Designing a nanobody against an SCP2 domain-containing protein

The target is an SCP2 domain-containing protein from Phaeocystis antarctica: MSVATFESIQVALSADSKLGTKVGGSLQFVLTGGQGGDSTWVVDCKQAKVSRGAGKADCTVTLSEENFLALASGKLQGMQAFMAGKMKVKGNMMLAQKFGALAGPGAPKSKL

The starting nanobody, numbered sequentially and not by an antibody scheme: EVQLVESGGGLVQAGGSLRLSCVASGITFSILIMAWYRQPPGNERDWVATILNGGTYYADSVKGRFTVSRDNAKNTLYLQMNSLEPEDTATYYCWDWPHRIWGQGTLVTVSS

Structure prediction before any mutation:
Amino acid sequence: MSVATFESIQVALSADSKLGTKVGGSLQFVLTGGQGGDSTWVVDCKQAKVSRGAGKADCTVTLSEENFLALASGKLQGMQAFMAGKMKVKGNMMLAQKFGALAGPGAPKSKL
Amino acid sequence: EVQLVESGGGLVQAGGSLRLSCVASGITFSILIMAWYRQPPGNERDWVATILNGGTYYADSVKGRFTVSRDNAKNTLYLQMNSLEPEDTATYYCWDWPHRIWGQGTLVTVSS
């Protein structure tokens, strides 16, 4: 269930005020194929606020709930998902890439 | 302040098992998205496993041998490693995605 993943995004935005400012826009996630049917979430990075339901956003990202959870886990990479047609992006694609790079599940390059 | 402390590493023979722990302190809520990464000697950090409310995810190289789990009451993430191979030799790190922090790591050495 994706609710907890959006809660984690809310925590990340709240914990680092610069994260939302650096992304600088809003994203709407339309998740398909979930047990409760489709769901829609808005991540407003400027206000550091995650809310359920449709709303105004700078870009809309549409993908299955399964693929969304795989992305959130770090197993599925954003560009790979986009190139494979697992994720559709409408609107400001650079914002979606910036969100994935700054707020995504990936860890920084390692050091000893 | 949020801190992660890994433990449970050590020297083990091939075919053996180890259980790693990662205790989160300074927070009472979030193990919603947490992951294990590992850094083999002289190499970059590789993703190993992720746990989130929608399930568990594993790198292909460890699938079927490693199990990630958590105890929310203790803010502790676990990695059960079975059928260890020399290629599993690495420093293992836990990663708390919402706060974007690493632990200090715990060394696992698998001898043949």

Every structure and outcome here is a computed prediction, with no assay behind it.

What is the predicted verdict on L52N? In the starting design, our first baseline, L52 in the binder's CDR2 rests against target A72 and S73. The substitution is strongly detrimental, and the variant has no reliably placed complex. Asparagine is close to leucine in size but polar, so the loss probably reflects a need for nonpolar contact with this target helix.

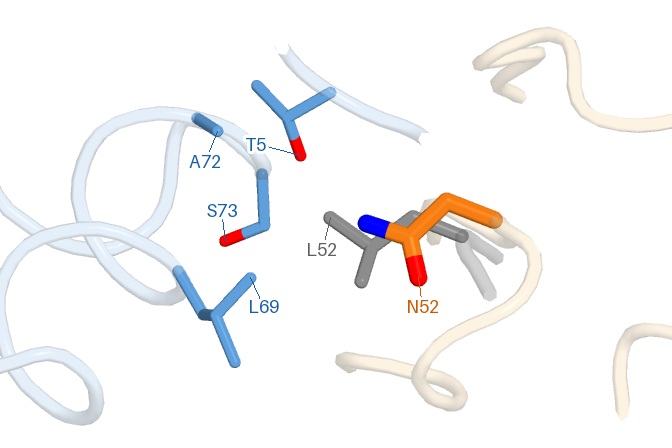
L52N near target T5, L69, A72 and S73, with the old side chain in gray, the new one in orange and the target's residues in blue. Each close-up shows one of several predicted models, with close polar atoms joined by dashes; some don't hold up in repeat predictions, and the text doesn't count them.

True or false: I33Y would boost the binder's predicted affinity? I33, in CDR1, lies against target T5 and S8. False; predicted affinity falls sharply, and no dependable binding arrangement emerges. Those small target residues sit on a helix, which may leave too little room for a long, rigid ring.

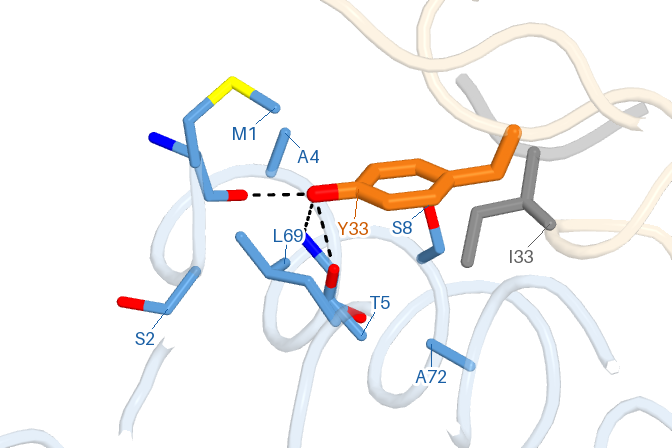
I33Y with nearby target residues, including A4, T5, S8 and A72.

Is the binder predicted to bind better with T50Q? T50, in CDR2, touches target S73 and hydrogen-bonds to its backbone. No, much worse, and its position on the target becomes uncertain. Glutamine can also form hydrogen bonds, but its polar group sits farther out and probably overshoots a partner that threonine reaches neatly.

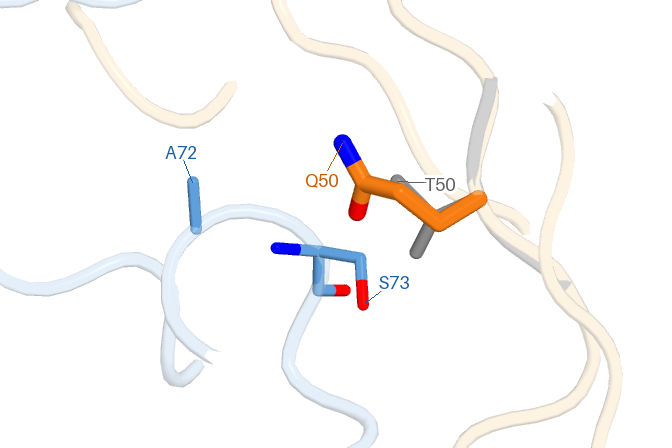
T50Q, overlaid on the baseline complex, beside target A72 and S73.

What binding outcome is expected from L52Y? This again replaces the leucine that meets target A72 and S73. Binding is likely to be severely impaired relative to the baseline, with no trustworthy complex to inspect. Taken with L52N, this suggests that the position needs both nonpolar character and moderate size.

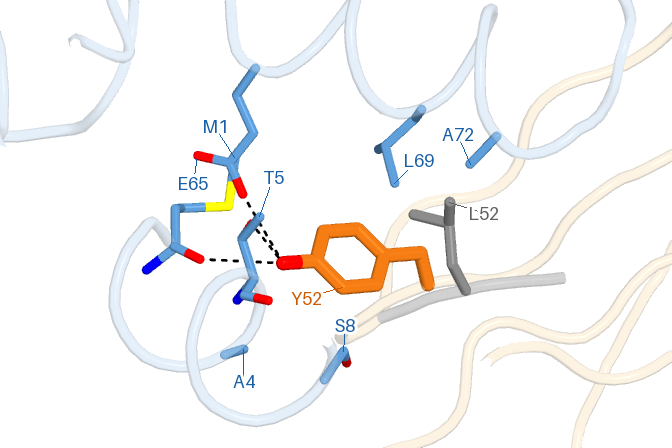
L52Y among target residues that include T5, E65, L69 and A72.

How would predicted binding shift with Y57F/W97Y? Y57, in CDR2, covers target L69, A70, S73 and K75. W97, in CDR3, contacts target S8, I9, A12, A103 and G104, and hydrogen-bonds to the G104 backbone. Binding would likely weaken greatly, and the variant finds no convincing placement. Both positions stay aromatic, but one loses a hydroxyl and the other gains one on a smaller ring. Either change could be responsible.

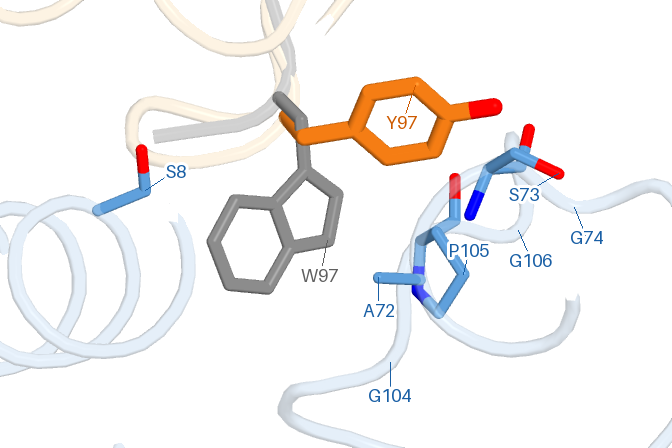
W97Y, overlaid on the baseline complex, near target S8, S73, G104 and P105.

Is G54Y/Y57M predicted to outperform the baseline? G54, in CDR2, only grazes target M1 and L69, while Y57 spreads over target L69, A70, S73 and K75. No, it underperforms badly, leaving the binding arrangement unresolved. Methionine lacks tyrosine's flat face, and a ring in place of glycine could crowd or stiffen the loop. The two effects cannot be separated here.

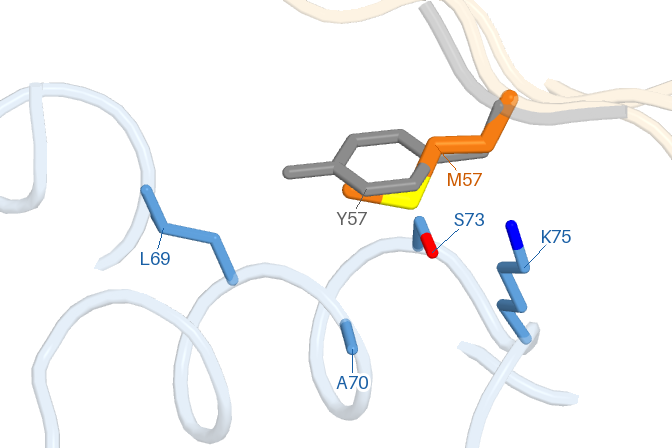
Y57M beside target L69, A70, S73 and K75.

What is the predicted verdict on F29Y/L32I? Both positions are in CDR1, where F29 has no consistent target contact and L32 leans on target E7. The pair is strongly detrimental and yields no reliable complex. An added hydroxyl or a branch nearer the backbone might disturb the loop's shape, but the contacts do not explain so large a loss.

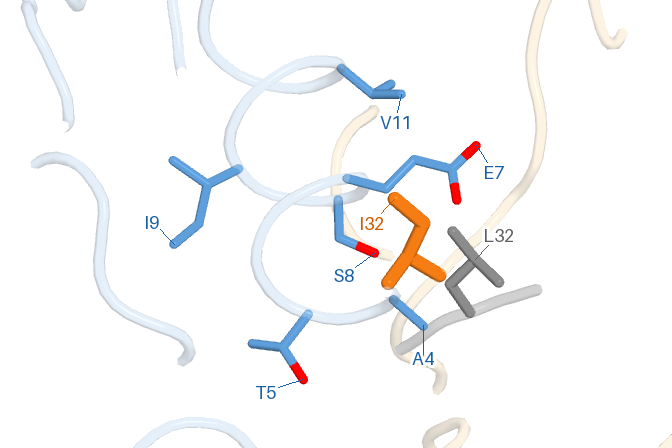
L32I, overlaid on the baseline complex, near target A4, E7, S8 and V11.

True or false: R100M would raise predicted affinity? R100, in CDR3, hydrogen-bonds to the backbone of target G106. False; predicted affinity drops steeply, and the binder has no well-defined place on the target. Methionine keeps a long side chain but lacks arginine's charge and hydrogen-bond donors, which probably help hold this target loop.

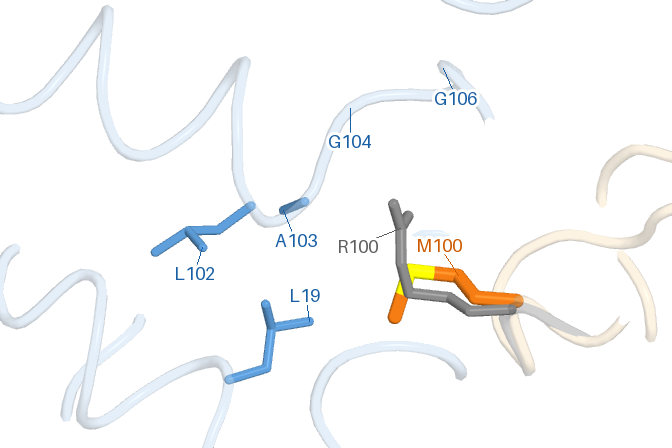
R100M, overlaid on the baseline complex, near target L19, L102, G104 and G106.

Is the binder predicted to bind better with G55K/W97F? G55, in CDR2, makes no lasting target contact. W97 touches target S8, I9, A12, A103 and G104, with a hydrogen bond to the G104 backbone. Yes, better, and this variant becomes the baseline.

K55 now reaches target M1. F97 keeps target S8, I9 and A103 but gives up A12 and G104, hydrogen bond included. Elsewhere, framework W47 gains a hydrogen bond to the target S73 backbone and a contact with G74, and binder N53 meets target M1. A smaller nonpolar ring may let the binder settle more closely, although neither substitution can take the credit alone.

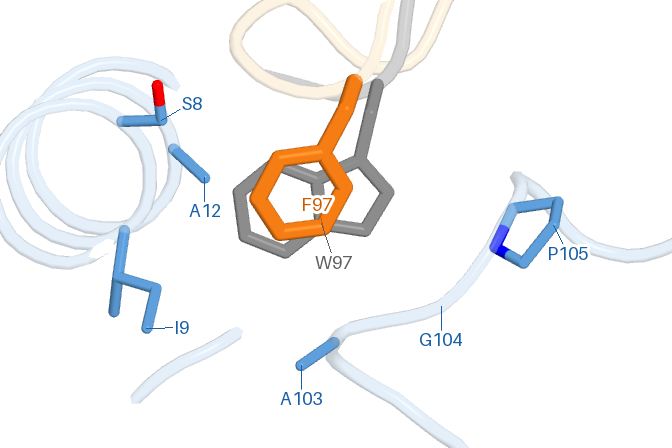
W97F among target S8, I9, A12, A103, G104 and P105.

What binding outcome is expected from I31N? I31, in CDR1, has no regular contact with the target. Binding is likely comparable to the baseline, so the substitution is not kept. N31 just brushes target A4. Binder L32 picks up target E7 and S8, and the I33 backbone hydrogen-bonds to S8, while binder L52 loses target L69 and W95 loses target G106. These gains and losses may roughly cancel.

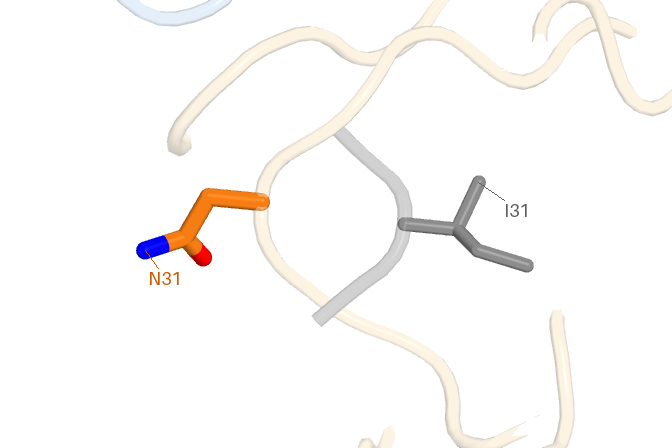
I31N, with the baseline binder overlaid on the variant complex and no target residue near enough to show.

How would predicted binding shift with N53R? In the baseline, N53 of CDR2 sits against target M1 and A4. Binding would likely weaken. R53 touches the same residues, while binder W95 loses target G106. The long, charged side chain finds no new partner and may nudge the binder out of position, though the contacts leave the cause unclear.

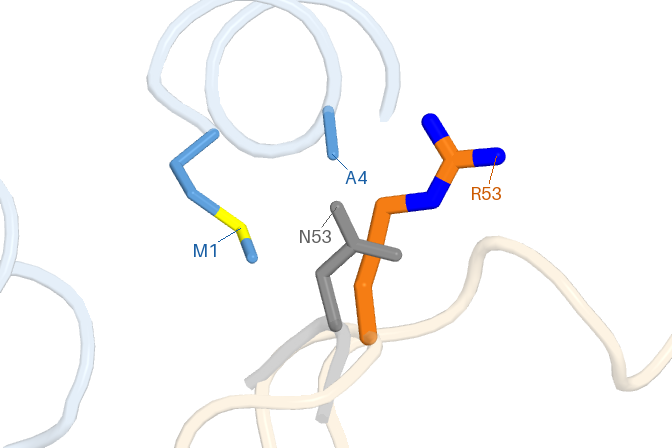
N53R beside target M1 and A4.

Is I33Y predicted to outperform the baseline now that K55 and F97 are present? Here I33 rests on target T5. No, it underperforms by a wide margin, again without a credible complex. The same result in two backgrounds supports the inference that tyrosine is too bulky for this spot on the helix.

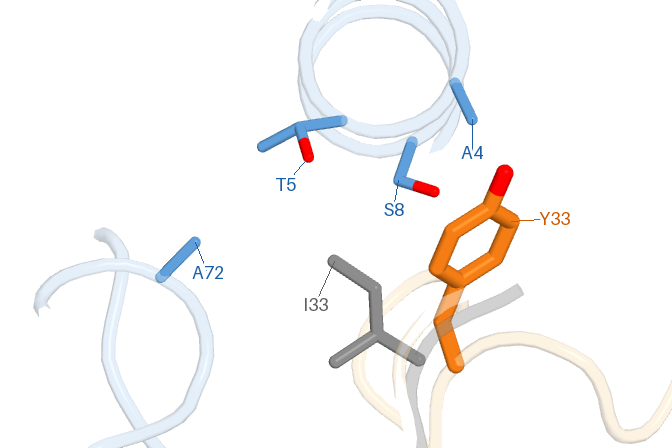
I33Y, overlaid on the baseline complex, near target A4, T5, S8 and A72.

What is the predicted verdict on L52I/N53R? In this baseline, L52 contacts target L69, and N53 contacts target M1 and A4. The pair is detrimental. I52 touches target S73 in place of L69. R53 keeps A4, loses M1 and forms a salt bridge with target E7, which binder L32 also touches. A new salt bridge thus need not improve a design. Since N53R is unfavorable alone, the isoleucine's own effect remains uncertain.

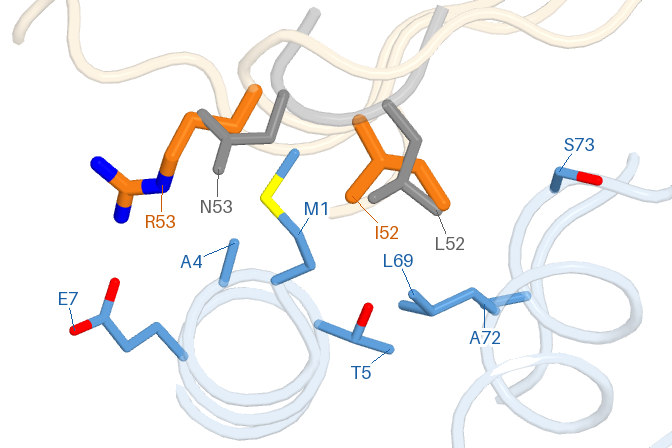
L52I/N53R near target M1, A4, E7, L69 and S73.

True or false: M34L/G54D would boost predicted affinity? Neither M34 in CDR1 nor G54 in CDR2 holds a steady target contact in the baseline. False; predicted affinity goes down. L34 stays out of contact, D54 only skims target M1, and binder W95 loses target G106. Leucine may alter the nanobody's internal packing, or the CDR2 turn may need glycine's flexibility, which would also fit the result for G54Y/Y57M.

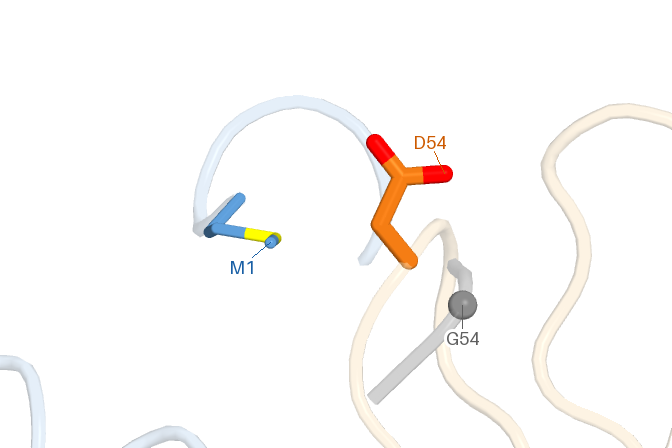
G54D beside target M1.

Is the binder predicted to bind better with Y57H? Y57 still lies across target L69, A70, S73 and K75. No, far worse, and no clear binding arrangement remains. This substitution isolates position 57, where histidine's smaller, more polar ring probably covers the patch poorly. The earlier phenylalanine and methionine variants are consistent with a preference for tyrosine, though each carried another change.

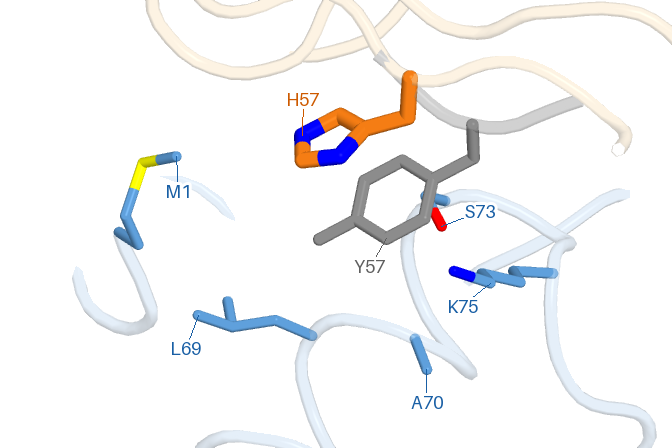
Y57H near target L69, A70, S73 and K75.

What binding outcome is expected from Y58D? Y58, in CDR2, uses its backbone to hydrogen-bond to target K75. Binding is likely improved, and the variant becomes the baseline, carrying K55 and F97 with it. D58 keeps the same backbone bond and adds no contact, so the contacts do not explain the gain. Extra negative charge in the broad vicinity of target K75 might help, but D58 forms no salt bridge.

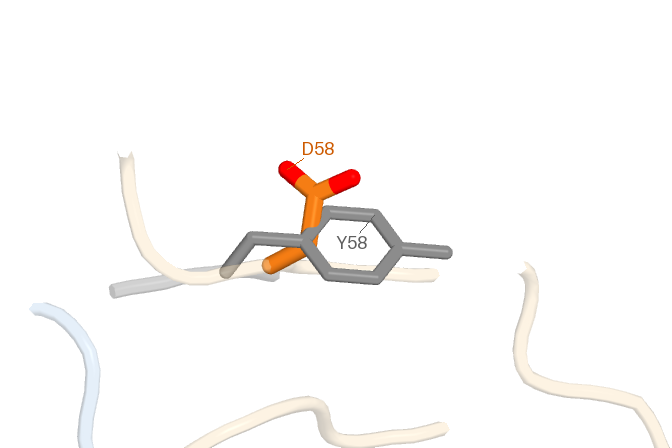
Y58D, with no target residue near enough to show.

How would predicted binding shift with F29I? F29, in CDR1, makes no sustained contact with the target. Binding would likely weaken, so the baseline stands. I29 is also out of contact, and binder L52 gains target A72. Phenylalanine here often packs into an antibody domain beneath CDR1, so the cost may come from poorer support for the loop.

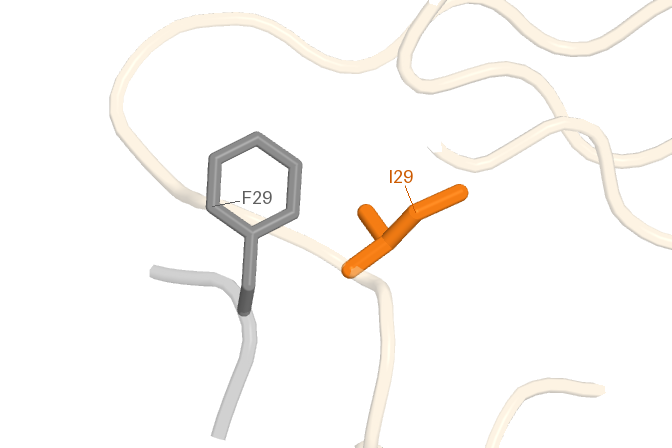
F29I, with the baseline binder overlaid on the variant complex and no target residue near enough to show.

The best design overall is G55K/Y58D/W97F. It is predicted to bind far better than the start, with moderate confidence in its modelled interface.

Its sequence is: EVQLVESGGGLVQAGGSLRLSCVASGITFSILIMAWYRQPPGNERDWVATILNGKTYDADSVKGRFTVSRDNAKNTLYLQMNSLEPEDTATYYCWDFPHRIWGQGTLVTVSS

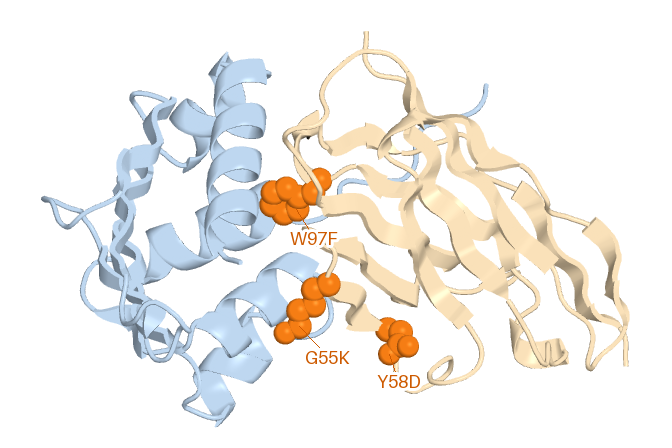
The final complex, with the target in pale blue, the binder in pale orange and the side chains of G55K/Y58D/W97F as orange spheres.

For the target stretch from L69 to K75, the predictions favor tyrosine at binder position 57, leucine at 52 and a short hydrogen-bonding threonine at 50. The binder's framework contributes too: W47 joins T50 in bonding to the target S73 backbone, and D60 forms a salt bridge with target K75. Aspartate is preferred to tyrosine at binder position 58, where the contact runs through the backbone.

Along the target helix from A4 to A12, the predictions favor compact side chains at binder I33 and N53, with P98 and H99 meeting target V11. Phenylalanine at binder position 97 suits target S8 and I9, at least when paired with K55. The target loop from P105 to P108 lies against binder W95 and W102. Nearby, binder R100 ends up touching target L19 and bonding to the L102 backbone, and appears to need its polar tip.

The predictions argue against tyrosine at binder positions 33 and 52, asparagine at 52, glutamine at 50, arginine at 53, histidine at 57 and methionine at 100. They also favor keeping binder F29 and, less certainly, G54, since residues with little direct contact may still shape the loops that meet the target.